Nanobody edits against a pyridoxamine 5'-phosphate oxidase N-terminal domain-containing protein

A lysine at the end of a helix marks this site, offering both a charged tip and a long hydrocarbon stem. It belongs to the target, a pyridoxamine 5'-phosphate oxidase N-terminal domain-containing protein from Lactobacillales. The binder is a nanobody (VHH). All structures and binding effects here are computed, and none is measured.

Target sequence: MMNETFLEVMRHEGAVTIISSSENAPGFHAVNTWNSYVQISGDKLYIPAAGMHSVQQDIEKNNQVMLTVGSKEVIGTVGPGAGFHLHGTAEFITGGPIFNEMKEKFPFLSRVLQITVTEIDQKI

Starting nanobody: QVQLQESGGGLVQAGGSLRLSCAASGTIRDLNQMGWYRQAPGKERELVAGIFLGGGTSYADSVKSRFTISRDNAKNTVYLQMNSLKPEDTAVYYCAASDIYSGPKLYWGQGTQVTVSS

Backbone model:
């Protein structure tokens, strides 16, 4: 699922955008985090959350999310700079072993956003 | 497997300085985050300072401006420069690291004692 070019992008700092679907205008919400905050295990991503209340409300109705991520430090399909769209399903974790491990790394978090990645598309 | 070895702990008078080192061995290119944690007797282990592969750093408020974390990627070694030490900095200091593949899991060193006397 996770390919080597995506993993190489994640070895560099960058911004991650997380987009959730909403029934209300404008039809979506977007929040940002950092490449370095995203913890990868198999097809799962774990992201520390301190806010993200609109994302939390959105995924209660439609748990599909899209993420964008990139780095100018990685060679992409047309030259310097690689970027990806990820699709997956999201849920928040509020306790248990994953929560405890994440809390130790990111003391500011109140919840962990888990994303099960279903599709990874290199765009550049 | 990643193995972490701390060094540089010891006894120091208040106001003094120590430099902790942590060398990582094993699969080295995949480490994306390293850091220092500390645990005083009867207290929970707490993050002191962290450094990401890209160079970003974070610090606990209690050590801000007194401690500096740095990383030598060629040696896969992280350092904690501790200045203006106070008795309340007395703790076992643990090096920790994560790789890009293991999710939230941290690998831990065995710890090094830092004791700050008045």
């Amino acid at each position: 699922m996770m390919n080597e070019t995506f993993l190489e992008v994640m070895r560099h700092e960058g911004a991650v955008t997380i987009i959730s679907s909403s029934e209300n205008a404008p039809g979506f919400h977007a929040v940002n985090t950092w490449n370095s905050y995203v913890q990868i295990s198999g097809d799962k991503l774990y992201i520390p959350a301190a806010g993200m209340h609109s994302v939390q409300q959105d995924i209660e109705k439609n748990n599909q999310v899209m993420l964008t991520v990139g780095s100018k430090e990685v060679i992409g399909t047309v030259g310097p700079g690689a970027g990806f769209h990820l699709h997956g399903t999201a849920e928040f974790i509020t306790g248990g072993p994953i929560f405890n491990e994440m809390k130790e790394k990111f003391p500011f978090l109140s919840r962990v956003l888990q994303i099960t990645v279903t599709e990874i598309d290199q765009k550049i | 497997q990643v193995q972490l070895q701390e060094s540089g702990g010891g006894l120091v008078q208040a106001g003094g300085s120590l430099r902790l080192s942590c060398a990582a061995s094993g699969t080295i290119r995949d480490l994306n985050q390293m850091g220092w944690y500390r645990q005083a007797p009867g207290k929970e282990r707490e993050l002191v300072a962290g450094i990401f592969l890209g160079g970003g750093t974070s610090y606990a408020d209690s050590v801000k401006s007194r401690f500096t974390i740095s990383r030598d990627n060629a040696k896969n070694t992280v350092y904690l420069q501790m200045n203006s030490l106070k008795p309340e900095d007395t703790a076992v200091y643990y090096c920790a690291a994560s790789d890009i593949y293991s999710g939230p899991k941290l690998y831990w060193g065995q710890g090094t004692q830092v004791t700050v006397s008045s």

Numbering is sequential along each chain and follows no antibody scheme. Each variant carries one binder edit and is compared with the parent sequence, the best design up to that point.

1. Following I100P, the nanobody is predicted to bind far less tightly. Binder Ile100, in CDR3, rests against target Leu7, Met10 and Arg11 on the N-terminal helix. With proline, the complex cannot be modelled reliably. Proline has less hydrophobic reach and restricts the backbone, and either could unseat the loop. The edit is dropped.

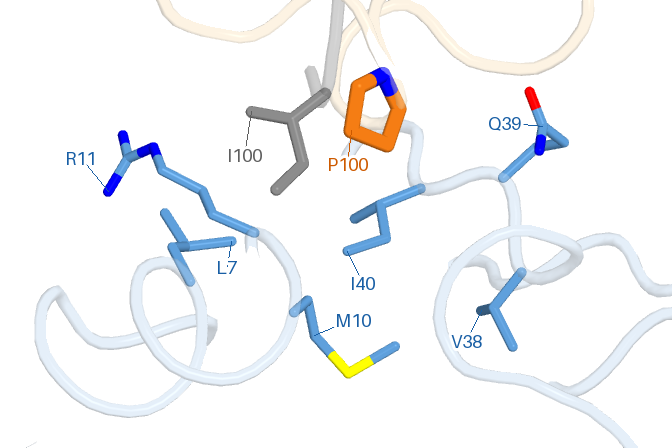
I100P near target Leu7, Met10, Arg11 and Ile40, with the old side chain gray, the new one orange and target residues blue. The close-ups each come from a single predicted structure, whose polar contacts are dashed; some don't hold up in repeat predictions, and the text doesn't count them.

2. The predicted effect of L53A on binding is an improvement. Binder Leu53, in CDR2, leans on target Arg11, which alanine only grazes. Binder Tyr101 also loses its hydrogen bond to that arginine. These losses do not explain the gain, but the leucine contact appears dispensable. L53A enters the parent sequence.

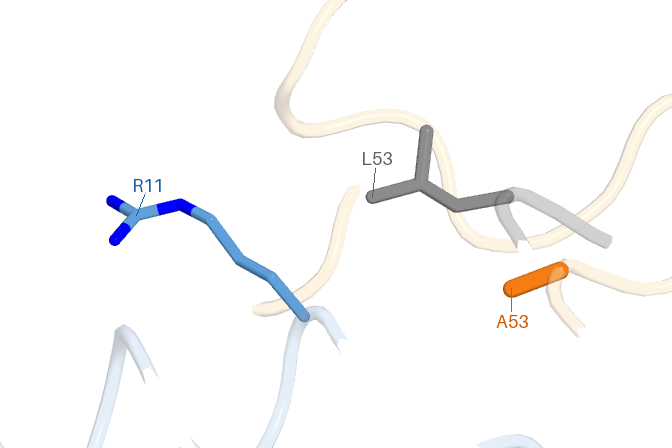
L53A with target Arg11.

3. According to the prediction, the Q33Y variant binds worse than the parent sequence. Binder Gln33, in CDR1, only brushes target Lys105 and Phe106. Tyrosine lies against that lysine, and binder Tyr101 regains its hydrogen bond to target Arg11. The added contacts leave the decline unexplained, and Gln33 stays.

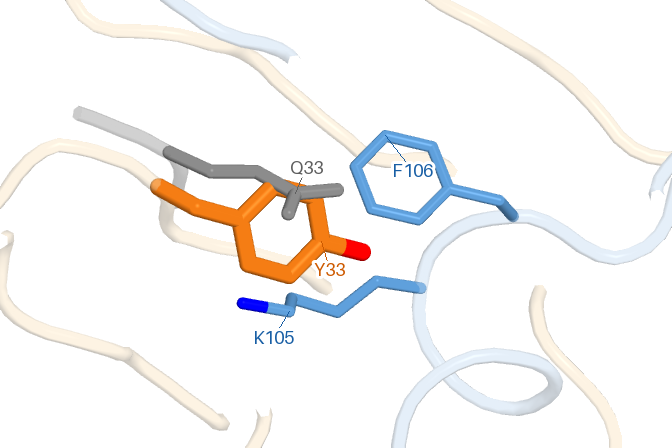
Q33Y with target Lys105 and Phe106.

4. With L106I, the modelled hold on the target loosens. Either side chain at this CDR3 position meets target Lys105, and the isoleucine backbone adds a hydrogen bond to target Glu101. Binder Asn32 and Gln33 gain contacts too. However, binder Arg45 loses its salt bridge to target Glu104, and binder Ser102 its backbone bond to target Ile40. Branching nearer the backbone may shift the loop at a net cost, and Leu106 stays.

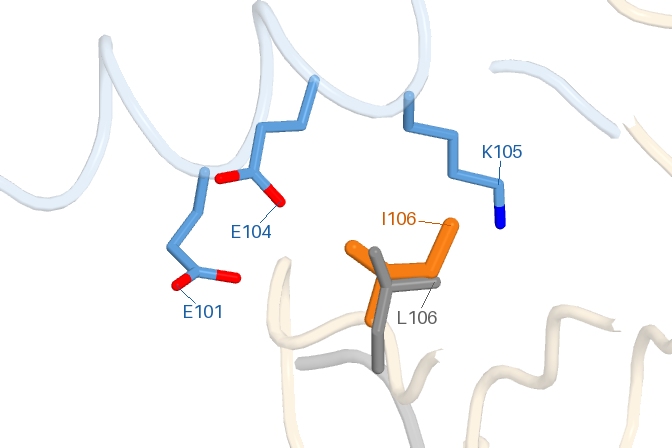
L106I with target Glu101, Glu104 and Lys105.

5. Introduced into CDR3, G103Q is a large predicted setback for binding. Binder Gly103 forms a backbone-to-backbone hydrogen bond with Ile40 on a target strand. The variant docks differently, with glutamine against target Phe106 instead. The close approach to the strand probably leaves little room for a side chain. The edit is discarded.

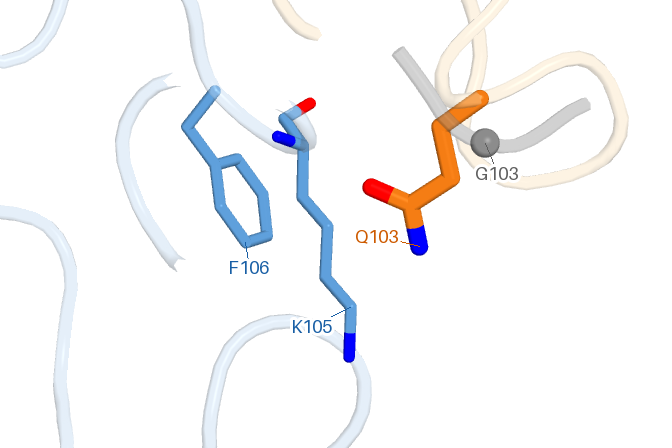
G103Q with target Lys105 and Phe106, the old binder overlaid on the new pose.

6. Following P104E, binding is expected to be much weaker. Binder Pro104, in CDR3, nestles among target Tyr46, Ile98, Glu101 and Met102. The variant yields no trustworthy docking. Glutamate would bring a negative charge into a largely hydrophobic patch beside another acid, and would remove proline's rigidity. Pro104 stays.

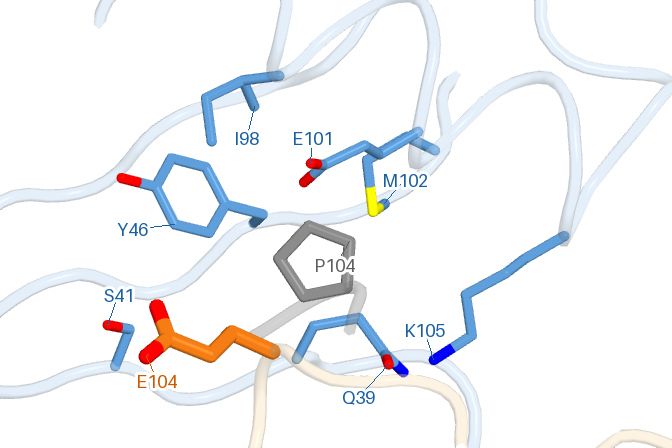
P104E with target Tyr46, Ile98, Glu101 and Met102, the variant overlaid on the earlier pose.

7. The computed effect of S102N on binding is an improvement. In CDR3, binder Ser102 bonds backbone to backbone with target Ile40, whereas asparagine hydrogen-bonds to the adjacent Ser41. Binder Gln33 gains hydrogen bonds to target Lys105 and the Ser36 backbone. Binder Phe52 reaches target Arg11, while binder Pro104 leaves target Glu101. A small amide plausibly suits this polar stretch of strand. S102N joins L53A in the parent sequence.

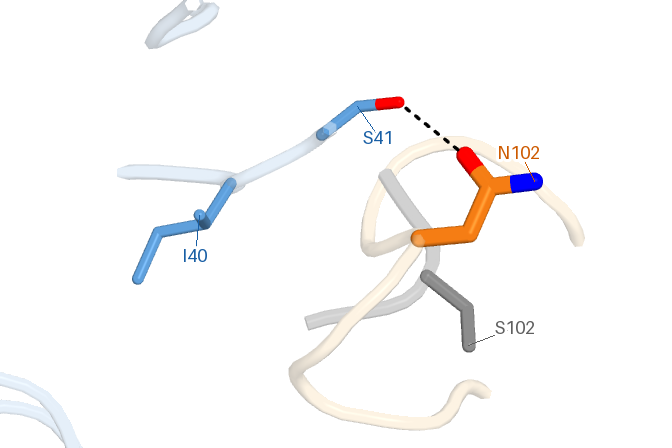
S102N with target Ile40 and Ser41.

8. The G103D variant is predicted to bind far worse than the parent sequence. The backbone of binder Gly103 now bonds to both target Ile40 and Lys105. With aspartate, the nanobody sits differently and this position keeps no stable contact. As with glutamine, the likely problem is replacing a small, flexible glycine. Gly103 is retained.

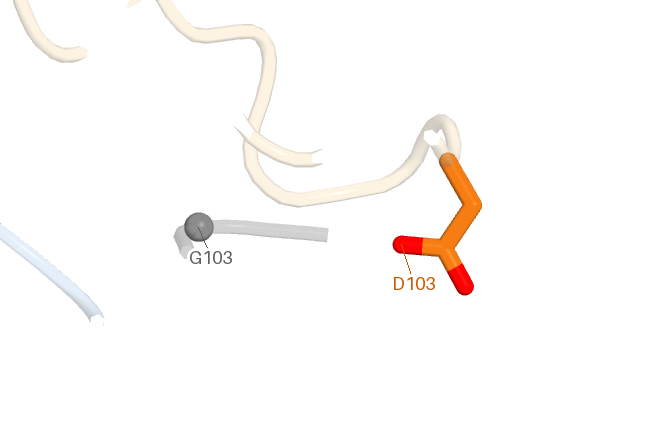
G103D, the old binder overlaid on the new pose, with no target residue near enough to draw.

9. With N102M, the predicted hold loosens sharply. Methionine gives up the hydrogen bond from binder Asn102 to target Ser41 and finds no lasting partner. Binder Gln33 also loses its bond to target Lys105, and framework Tyr37 of the binder lets go of target Glu104. Taken with serine and asparagine, this suggests a preference for short, polar side chains. Asn102 stays.

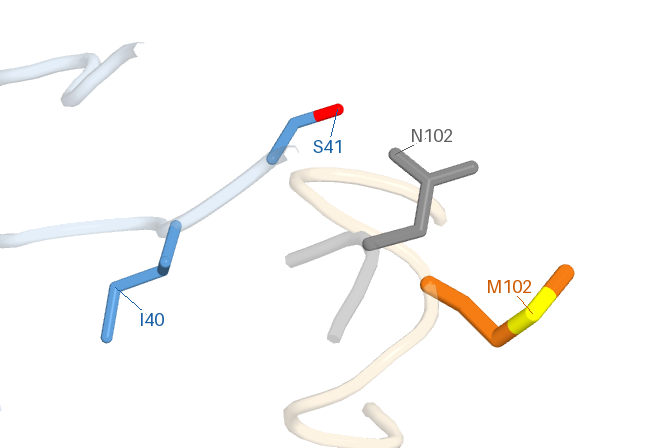
N102M with target Ile40 and Ser41.

10. Introduced into CDR2, G54D is a major setback for computed binding. Binder Gly54 makes a backbone-to-backbone hydrogen bond with target Arg11. Aspartate might seem a good partner for arginine, but no dependable complex emerges. It may crowd the backbone contact or be repelled by nearby target Glu13. The edit is dropped.

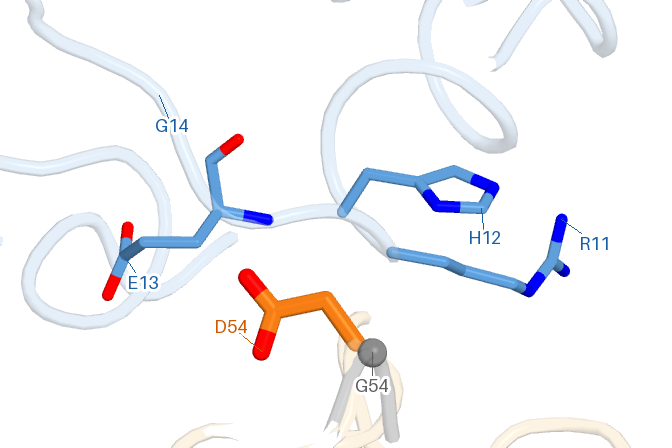
G54D with target Arg11, His12, Glu13 and Gly14, the variant overlaid on the earlier pose.

11. Following Y101Q, the nanobody is expected to bind much less tightly. Binder Tyr101, in CDR3, covers target Leu7 and hydrogen-bonds to target Glu4. With glutamine, the placement of the nanobody is uncertain. The amide can form hydrogen bonds, but the side chain may be too short to serve both partners. Tyr101 stays.

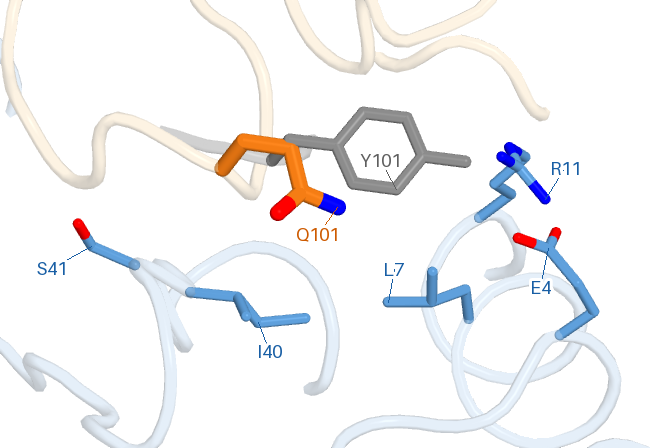
Y101Q with target Glu4, Leu7 and Arg11, the variant overlaid on the earlier pose.

12. The predicted effect of Y101R on binding is about neutral. Arginine keeps the contact with target Leu7 and replaces the hydrogen bond to target Glu4 with a salt bridge. Binder Asn102 gains a backbone bond to target Ile40. The new positive charge lies near target Arg11, which may offset these gains. The parent sequence keeps tyrosine.

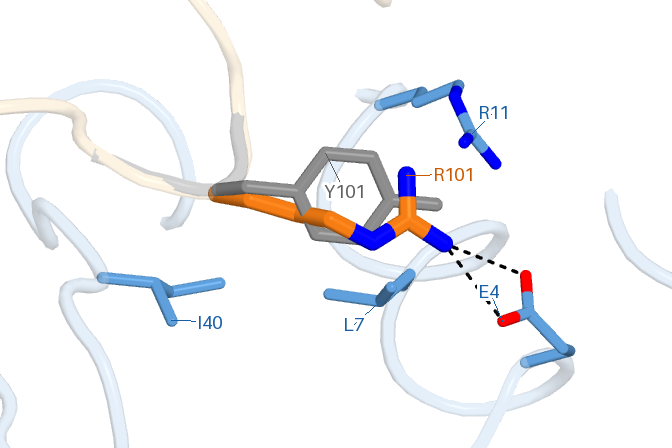
Y101R with target Glu4, Leu7, Arg11 and Ile40.

13. According to the prediction, the Q33H variant binds much like the parent sequence. Histidine trades the hydrogen bonds from binder Gln33 to target Ser36 and Lys105 for packing against that lysine. Target Glu101 gains a salt bridge from the binder's own Lys105 and a backbone bond from binder Leu106, while binder Ile100 leaves target Met10. The changes seem to cancel, and the edit is not kept.

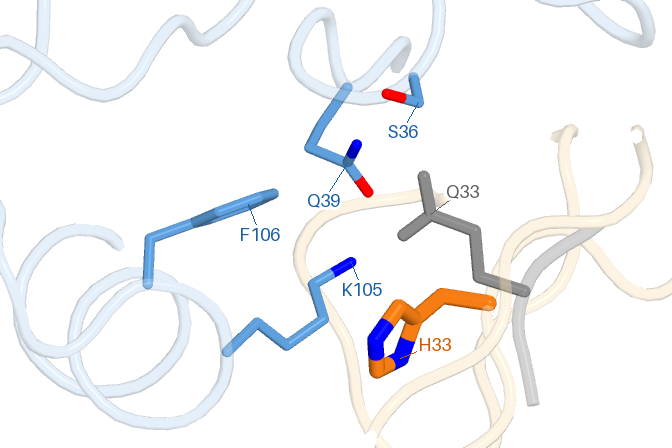
Q33H with target Ser36, Gln39, Lys105 and Phe106.

14. With I100P, now alongside L53A and S102N, the modelled hold again loosens greatly. Binder Ile100 sits against target Leu7 and Met10, and proline once more leaves no credible pose. The same result in both backgrounds suggests a need for isoleucine's bulk, its freer backbone, or both. Ile100 stays.

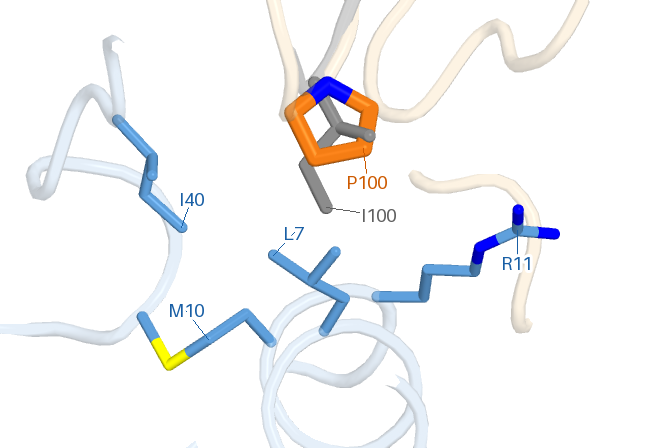
I100P with target Leu7, Met10, Arg11 and Ile40.

15. Introduced into this binder, Y101F is a large predicted setback. Phenylalanine still covers target Leu7 but lacks the hydroxyl that bonds to target Glu4. In the binder framework, Tyr37 moves from target Glu104 to Lys105, and Arg45 loses its salt bridge to target Glu104. Since arginine is tolerated, a far-reaching polar tip seems to matter more than an aromatic ring. The edit is discarded.

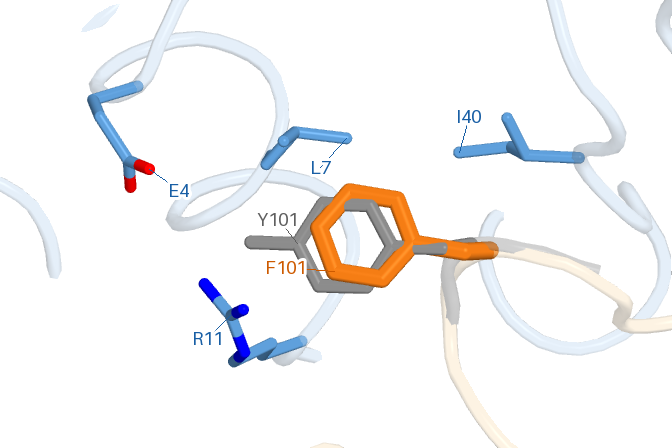
Y101F with target Glu4, Leu7, Arg11 and Ile40.

16. Following Y101A, predicted binding is far weaker. Alanine reaches neither target Glu4 nor Leu7, and the nanobody shifts. Binder Gln33 loses its bond to target Lys105, and binder Tyr37 separates from target Glu104. A long side chain here probably helps position the wider interface. Tyr101 is retained.

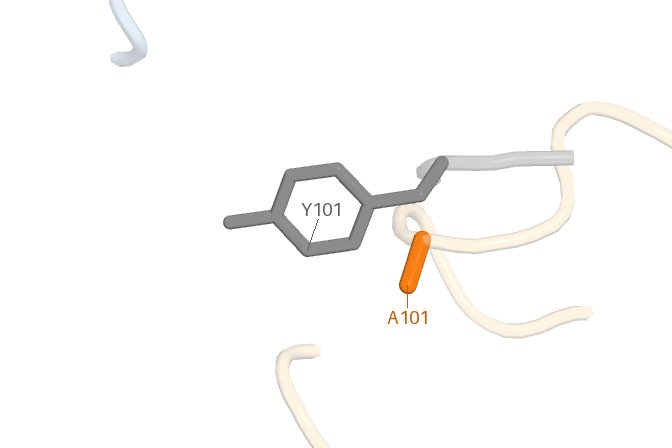
Y101A, the old binder overlaid on the new pose, with no target residue near enough to draw.

17. The computed effect of Q33Y, this time with Asn102 in the binder, is an improvement. Tyrosine gives up glutamine's hydrogen bonds to target Ser36 and Lys105 and lies against the lysine, whose stem can suit an aromatic ring. Binder Phe52 moves from target Arg11, His12 and Glu13 onto Phe106, and the binder Leu106 backbone bonds to target Glu101. This parent sequence differs from that of variant 3 only by S102N, so the benefit appears to depend on that edit. Q33Y is carried forward.

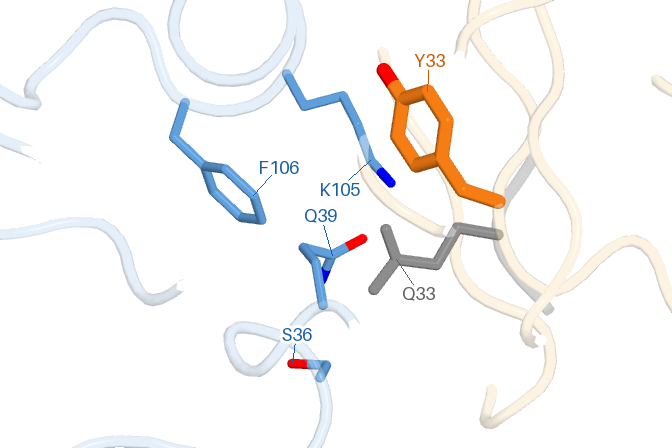
Q33Y with target Ser36, Gln39, Lys105 and Phe106.

18. The A53L variant is predicted to bind about as well as the parent sequence. Binder Ala53 has no persistent contact, and restoring leucine brings back the one with target Arg11. Binder Asn32 gains a hydrogen bond to target Gln39, while binder Ile100 leaves target Leu7. Alanine's earlier advantage is not evident in this background, but leucine offers no clear gain, so Ala53 stays.

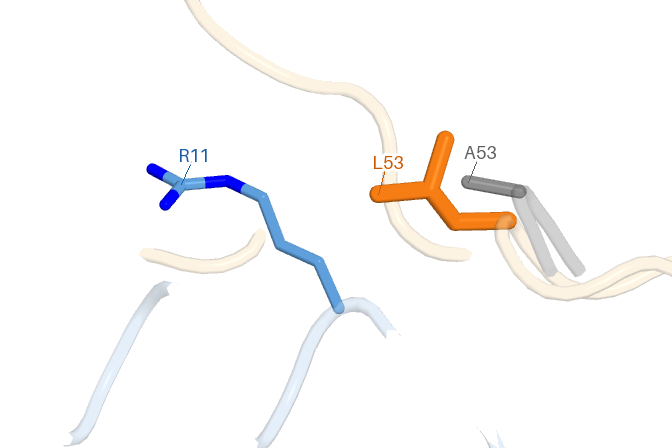
A53L with target Arg11.

The best design combines Q33Y, L53A and S102N. It is predicted to bind far better than the starting nanobody, and its interface is modelled with confidence.

Final sequence: QVQLQESGGGLVQAGGSLRLSCAASGTIRDLNYMGWYRQAPGKERELVAGIFAGGGTSYADSVKSRFTISRDNAKNTVYLQMNSLKPEDTAVYYCAASDIYNGPKLYWGQGTQVTVSS

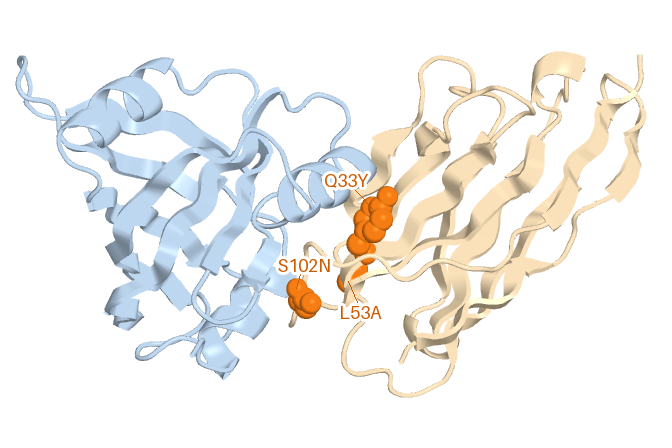
The final complex, with the target pale blue, the binder pale orange and side chains that differ from the start shown as orange spheres.

The predictions favor a binder whose CDR3 spans the target's N-terminal helix, its strand at Ile40 and Ser41, and its helix ending at Lys105. Isoleucine at binder position 100 covers target Leu7 and Met10. Position 101 prefers a long side chain with a polar tip, tyrosine or arginine, although the final model shows the Leu7 contact without the bond to target Glu4. Binder position 102 favors a short polar residue, asparagine over serine, facing target Ser41. Binder Gly103 brings the backbone up to target Ile40, and binder Pro104 fits against target Tyr46 and Met102.

Around target Lys105, the predictions favor binder Leu106 and, once Asn102 is present, binder Tyr33. Binder Tyr37, Arg45 and Trp108 engage target Glu104, and binder Asp30 pairs with target Arg11, though none of these is edited. Binder position 53 needs no large side chain. The binder changes to avoid are proline at 100; glutamine, phenylalanine or alanine at 101; methionine at 102; glutamate at 104; isoleucine at 106; and the tested replacements of Gly54 and Gly103.